Engineer: Which surface of the target, a bacterial ABM domain-containing protein, does this minibinder cover? Here are the sequences.

Target: MADGSFRLIIRQGINVGKIYDFRKLAEEFTSCTQAEEPGTLGYEWFVNEDGSECYLNEYYRDSEAFLTHFASIGPKIGQMLTISPLLEAIVLGDPSAEVKRALSMLEPKYYMPVVGFCR

Starting binder: MSRRENLLELLLRLGEEYPAVREELEARGAGERVSEEELRAMARSKVPPHARSAVEIVFAQAEALQ

Predicted complex (target, then binder):
């Protein structure tokens, strides 16, 4: 059995008038992550109809892949959160204690695996 | 409500898992005499390097939530 892969599902608001800036930053995060992080298996952004909220679906091979991503995003995450604040965090899986500590101030909701597959 | 109050609440949440942050907040007092720059530097020094992004999240969220 592979290390515990997991998803981090983030909901963020998007400040009025900031949809263009938001899209540019999301594209930059995605490009850097795709180029530099083979352990980040998925990184997908979705916006609602009026551009007032987004969901980000992050998929990590294991807890160490997440911690690598988390260490690298510090300078960039501030820019994003200034225009698109965090509203909710959901963890699907059972990551390490250190991942849980790193995410603690987001107070994520944790859901343990039951059954499924991902191609 | 205020930026300062949001910041201190988020720092206390961080301190639940990183006790050195909570200990330092208690030692310095959470009063207005301690600058936000000093609080950021303190929090960054009291967490592992990978968790410094959590500190950046705290400060950005405090700004965004006011």
């Amino acid at each position: 059995m592979a290390d515990g892969s997991f998803r981090l599902i983030i909901r963020q608001g998007i400040n009025v008038g900031k949809i263009y800036d938001f899209r540019k930053l999301a594209e930059e995060f995605t490009s850097c992550t795709q180029a530099e992080e083979p352990g980040t298996l998925g990184y997908e952004w979705f916006v609602n109809e009026d551009g007032s909220e987004c969901y980000l679906n992050e998929y990590y091979r294991d807890s160490e892949a997440f911690l690598t991503h988390f260490a690298s995003i510090g300078p960039k995450i501030g820019q994003m959160l200034t225009i698109s604040p965090l509203l909710e965090a959901i963890v699907l899986g059972d990551p390490s204690a250190e991942v849980k500590r790193a995410l603690s101030m987001l107070e994520p909701k944790y859901y343990m695996p039951v059954v499924g597959f991902c191609r | 409500m205020s930026r300062r109050e949001n910041l201190l609440e988020l720092l206390l949440r961080l301190g639940e898992e990183y006790p050195a942050v909570r200990e330092e907040l208690e030692a310095r007092g959470a009063g207005e005499r301690v600058s936000e720059e000093e609080l950021r530097a303190m929090a960054r020094s009291k967490v592992p390097p990978h968790a410094r992004s959590a500190v950046e999240i705290v400060f950005a969220q405090a700004e965004a939530l006011q």

Analyst: A largely hydrophobic patch formed by the target's helical residues Phe70, Ile77, Leu81 and Met105 and its loop residue Leu86, with charged Glu98, Arg101 and Glu107 nearby. The binder covers it with helices 1 and 4 and two loops. The structures and effects on binding here all come from prediction, and none is a measurement.

Engineer: Evaluate the effect of R13Q/S53Y/I57E on affinity.

Analyst: Predicted affinity drops sharply. The binder's Arg13 forms a salt bridge with target Glu107, Ser53 hydrogen-bonds to the backbone of target Phe70 and Gly74, and Ile57 lies in the hydrophobic patch. The mutant has no reliable placement. Lost charge pairing, crowding and a buried carboxylate are all plausible, but cannot be separated.

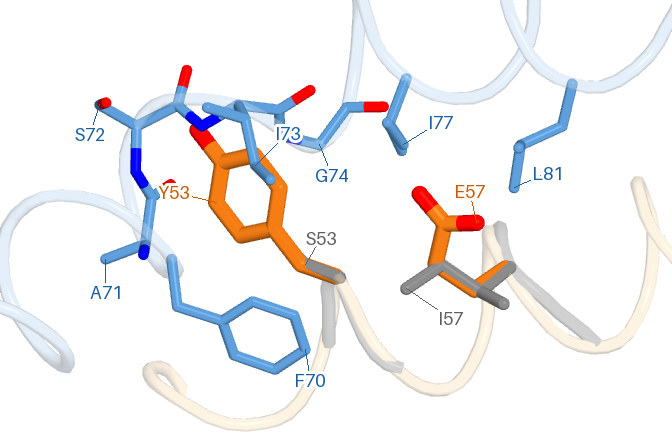
I57E and S53Y overlaid on the earlier pose near target Phe70, Gly74 and Ile77, with old side chains gray, new ones orange and target residues blue. Each close-up shows one of several predicted models, with close polar atoms joined by dashes; the text counts only contacts that most of the models share.

Engineer: Does L14R compromise binding relative to the running best, still the starting design?

Analyst: Yes, severely, by prediction. Leu14 in binder helix 1 only grazes target Met105, yet arginine leaves the binding mode uncertain. A long, charged side chain may fit poorly beside that nonpolar residue.

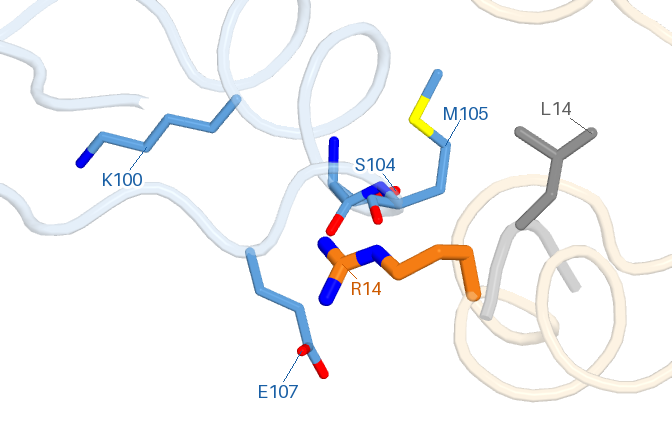
L14R overlaid on the earlier pose near target Met105 and Glu107.

Engineer: Does R13M/Y18T/S53I make the binder bind better?

Analyst: No, it is expected to bind far worse, with no dependable pose. The binder's loop residue Tyr18 normally hydrogen-bonds to target Glu98 and the Ala102 backbone while leaning on Arg101. Threonine is probably too short for that, but this mutant also removes Arg13's charge and Ser53's hydroxyl.

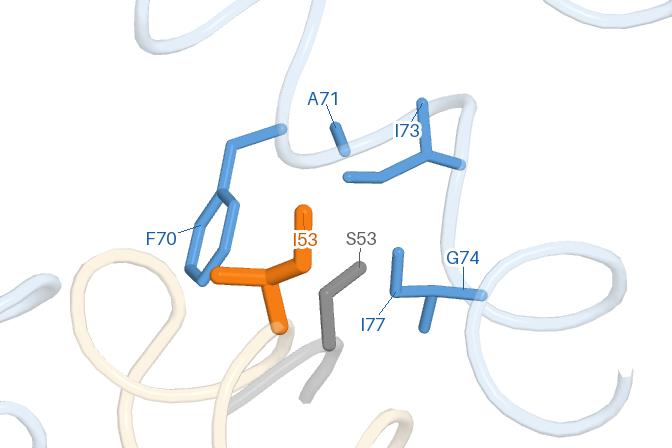
S53I overlaid on the earlier pose near target Phe70 and Gly74.

Engineer: Suppose A64S were present. Would this be a poorer binder?

Analyst: Yes, a much poorer one in the model. Ala64 in binder helix 4 just brushes target Leu81 and Pro85, and the serine mutant cannot be placed confidently. Serine favors helices less than alanine does, but the contacts don't explain so large an effect.

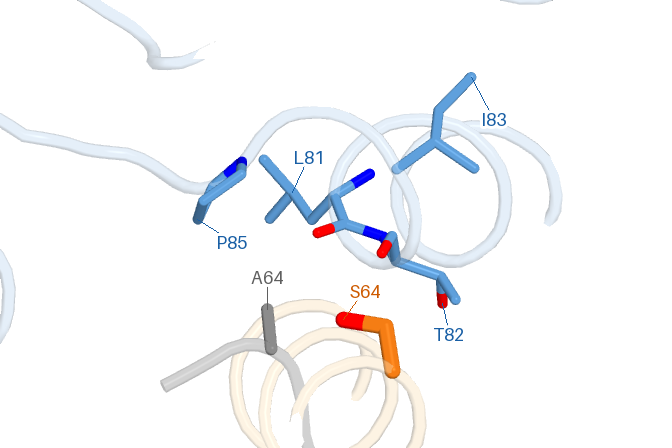
A64S overlaid on the earlier pose near target Leu81 and Pro85.

Engineer: What does E56S do to affinity?

Analyst: Computed affinity falls steeply. Glu56 in binder helix 4 makes only glancing contact with target Gly74 and Ile77, yet serine leaves the docking uncertain. Glutamate may support the helix or the charge balance; the contacts alone don't say.

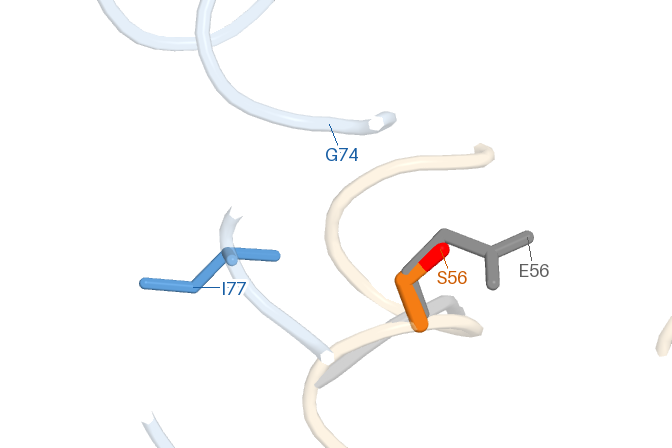
E56S beside target Gly74 and Ile77.

Engineer: Does I57V compromise binding?

Analyst: Yes, the prediction is far worse. The binder's Ile57 nestles among target Phe70, Ile77, Leu81 and Met105, whereas valine yields no convincing pose. It is only one carbon smaller, which suggests this patch needs isoleucine's full reach.

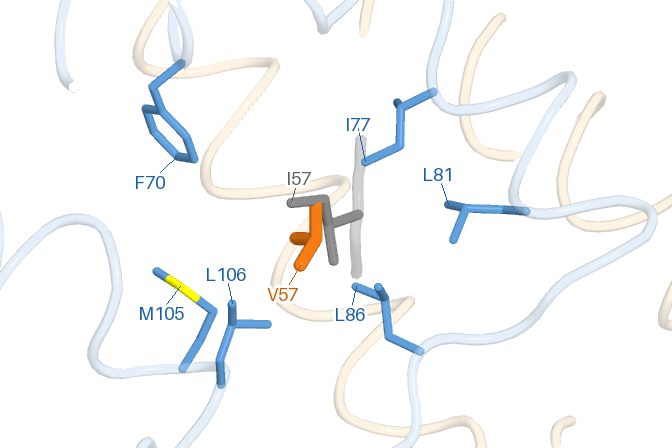
I57V among target Phe70, Ile77, Leu81 and Met105.

Engineer: Quick question: does Q61K improve binding?

Analyst: Yes, predicted binding rises greatly. Gln61 in binder helix 4 rests on target Leu86 and hydrogen-bonds to its backbone. Lysine bonds to the backbone of target Met105 instead, and binder Leu10 now also meets Met105. A lysine amine suits a carbonyl at a helix end, which may explain the gain. This mutant becomes the running best.

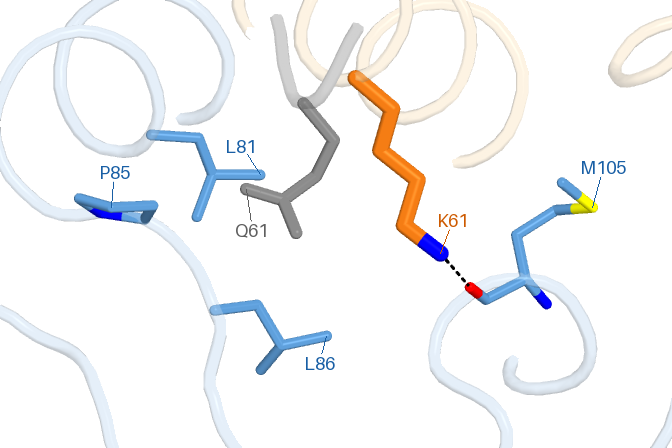
Q61K near target Leu86 and Met105.

Engineer: Suppose we add R13I. Would the binder be poorer?

Analyst: Yes, far poorer, according to the prediction. Arg13 in binder helix 1 lies against target Met105 and pairs with Glu107; with isoleucine, no pose is trustworthy. This change stands alone, so it points to a need for arginine's length, its charge or both.

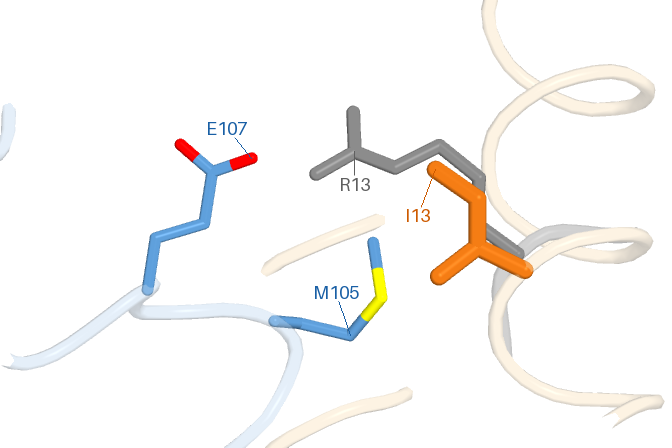
R13I overlaid on the earlier pose near target Met105 and Glu107.

Engineer: Evaluate the effect of E56K.

Analyst: Modelled affinity decreases greatly. The binder's Glu56 now rests against target Gly74, and lysine leaves the complex without a credible arrangement. Both short, neutral serine and long, positive lysine fare badly, so the negative charge may matter, although no salt bridge to the target is seen.

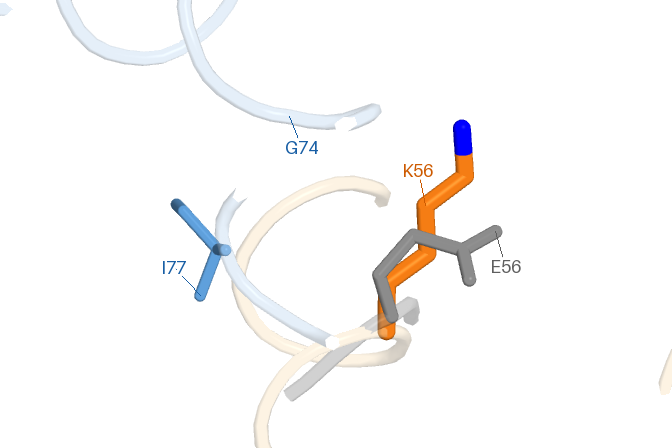
E56K beside target Gly74 and Ile77.

Engineer: Does R13V/H50F/A60L compromise binding?

Analyst: Yes, heavily, in the model, and the placement becomes unreliable. The binder's loop residue His50 touches target Leu67 and hydrogen-bonds to Glu98, a bond phenylalanine cannot make. Binder Ala60 sits against target Leu81, where leucine might crowd. Losing Arg13 could be enough by itself, so neither of those changes can be judged.

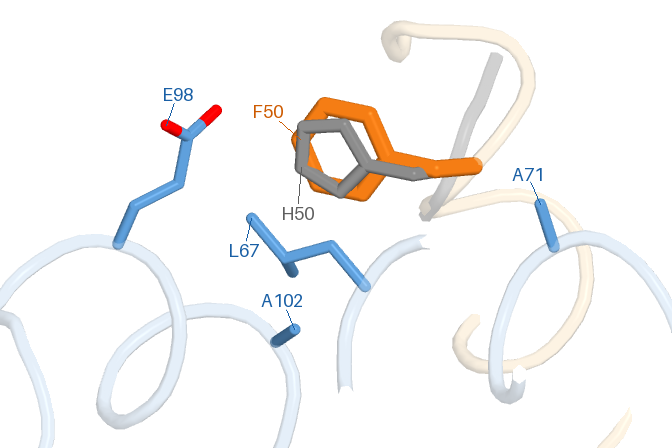
H50F near target Leu67 and Glu98.

Engineer: Does K61G make it bind better?

Analyst: No, it is predicted to bind much worse. The binder's Lys61 hydrogen-bonds to the target's Met105 backbone, while glycine keeps no lasting contact. That supports a role for the lysine side chain, though glycine may also loosen helix 4.

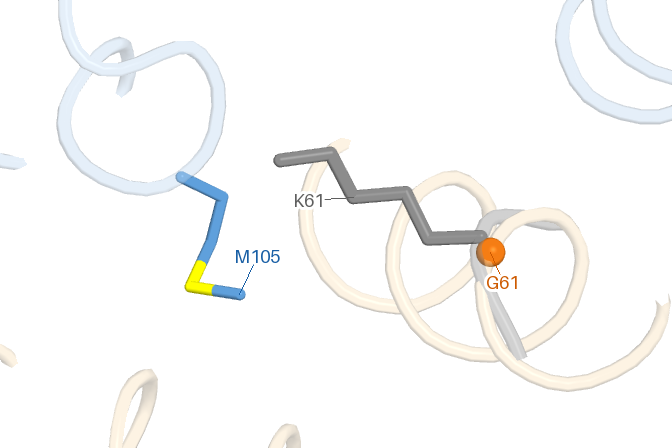
K61G beside target Met105.

Engineer: Suppose S53G were present. Would binding be poorer?

Analyst: No, the prediction is plainly better. Ser53 in binder helix 4 hydrogen-bonds to the target's Phe70 and Gly74 backbone, whereas glycine only skims those residues and Ile77. Binder Ala54 leaves Phe70, Ile57 trades target Ile77 and Leu81 for Met105, and Lys61 gains a salt bridge with target Glu107. Removing the side chain may let the helix settle more favorably. The running best now carries Q61K/S53G.

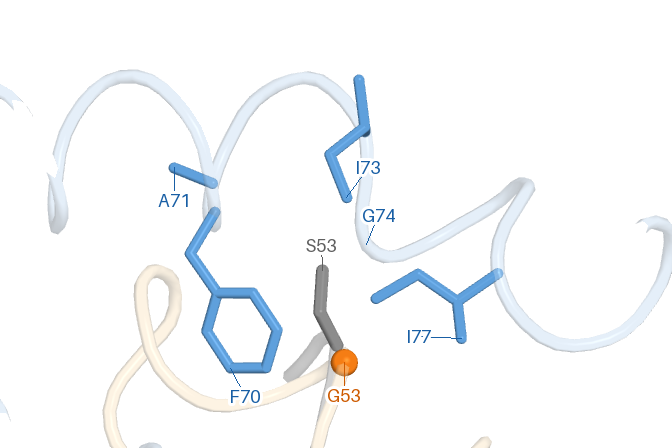
S53G facing target Phe70, Gly74 and Ile77.

Engineer: How does L14I/A54V/E56I affect affinity?

Analyst: Expected affinity plunges, and no pose is well supported. Binder Leu14 now presses on target Met105, Ala54 lightly touches target Phe70, Ala102 and Met105, and Glu56 grazes target Gly74 and Gly78. All the replacements are beta-branched, which can strain helices, but no single one can be blamed.

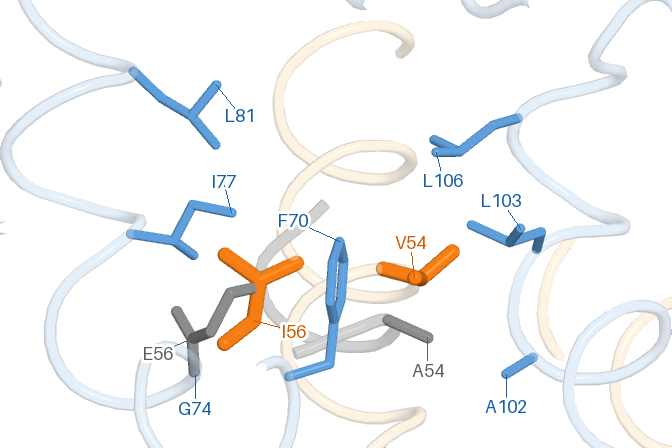
A54V and E56I near target Phe70, Gly74 and Ala102.

Engineer: Does E63R compromise binding?

Analyst: No, it roughly matches the running best in the prediction. Glu63 in binder helix 4 has no persistent target contact, and arginine merely brushes target Thr82. Binder His50 gains target Ala71, while Ile57 loses target Phe70. The position seems peripheral enough to tolerate either charge. The change is not kept.

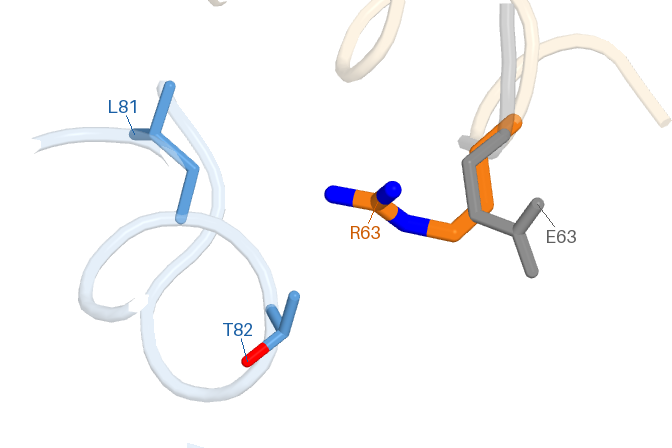
E63R near target Leu81 and Thr82.

Engineer: Is binding any better with L14Y?

Analyst: No, computed binding is far worse. Tyrosine at binder position 14 rests on target Met105 as leucine does, and binder Ala54 regains target Phe70, but Arg13 loses its packing on Met105. The ring may displace that neighbor. Together with the arginine result, this suggests little room for anything larger than leucine.

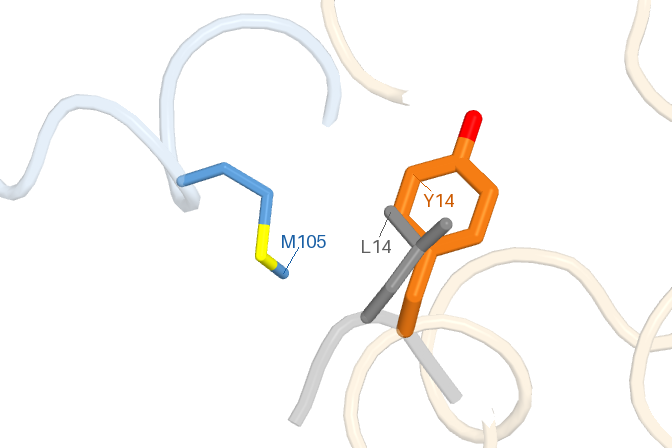
L14Y against target Met105.

Engineer: Suppose R3F/R4K/R44Y were present. Would this be a poorer binder?

Analyst: No, a clearly better one, as modelled. Binder positions 3 and 4 in helix 1 stay clear of the target before and after. In helix 3, Arg44 has no stable contact, but tyrosine lies against target Pro75. Binder Glu56 also reaches Pro75, His50 gains target Ala71, and Ile57 exchanges target Phe70 for Ile77. Aromatic rings stack well on proline, so Tyr44 is a plausible contributor, though nothing isolates it. All three changes join the running best.

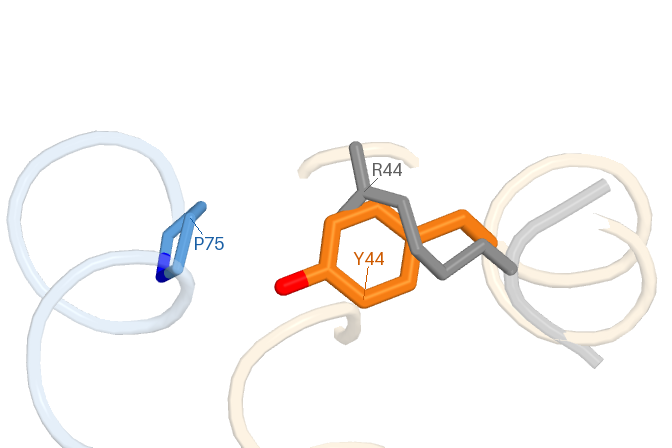
R44Y beside target Pro75.

Engineer: Evaluate the effect of Y18L.

Analyst: Predicted affinity decreases sharply. The binder's Tyr18 hydrogen-bonds to target Glu98 and the Ala102 backbone and lies along Arg101; leucine contacts target Met105 instead. Binder Leu10 and Arg13 lose their packing on Met105, and His50 its packing on Glu98. New contacts from binder Leu14 to target Glu107 and binder Glu56 to target Gly78 apparently don't compensate. Tyrosine's ring and hydroxyl probably anchor this edge.

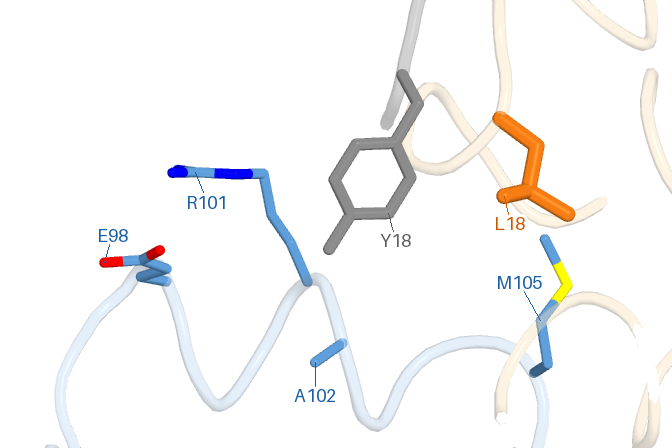
Y18L near target Glu98, Arg101, Ala102 and Met105.

Engineer: Which design is best overall?

Analyst: The one with R3F/R4K/R44Y/S53G/Q61K, which has a confidently modelled interface and is predicted to bind far better than the start.

Its sequence is: MSFKENLLELLLRLGEEYPAVREELEARGAGERVSEEELRAMAYSKVPPHARGAVEIVFAKAEALQ

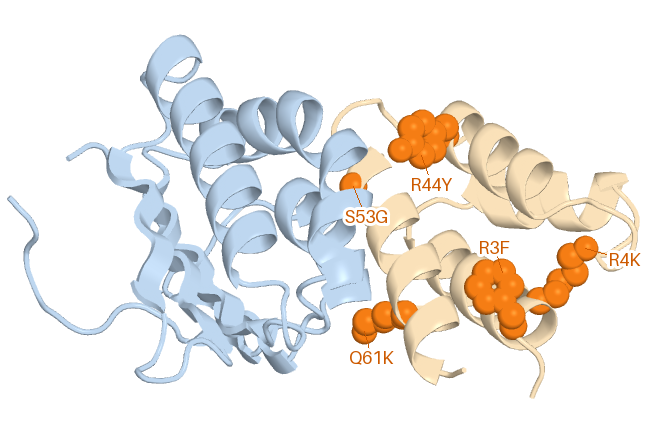
The final complex, with the target pale blue, the binder pale orange and side chains that differ from the start as orange spheres.

Engineer: So what does this target want from a binder?

Analyst: The predictions favor nonpolar packing around the target's Met105, supplied by binder Leu10, Leu14, Ile57 and Val58, with Ile57 also reaching target Ile77, Leu86 and Leu106. They favor long, positive side chains at binder positions 13 and 61, both pairing with target Glu107, and Lys61 also bonding to the Met105 backbone. Binder Tyr18 and His50 provide hydrogen bonds to target Glu98, though only Tyr18 is tested alone. Glycine is preferred to serine at binder position 53, and an aromatic at 44 may help by covering target Pro75.

The predictions argue against shortening the binder's Ile57, putting larger residues at 14, or giving up Arg13, Tyr18 or Lys61. Binder Glu56 and Ala64 are also best retained, since even lightly contacting positions can matter greatly to predicted binding.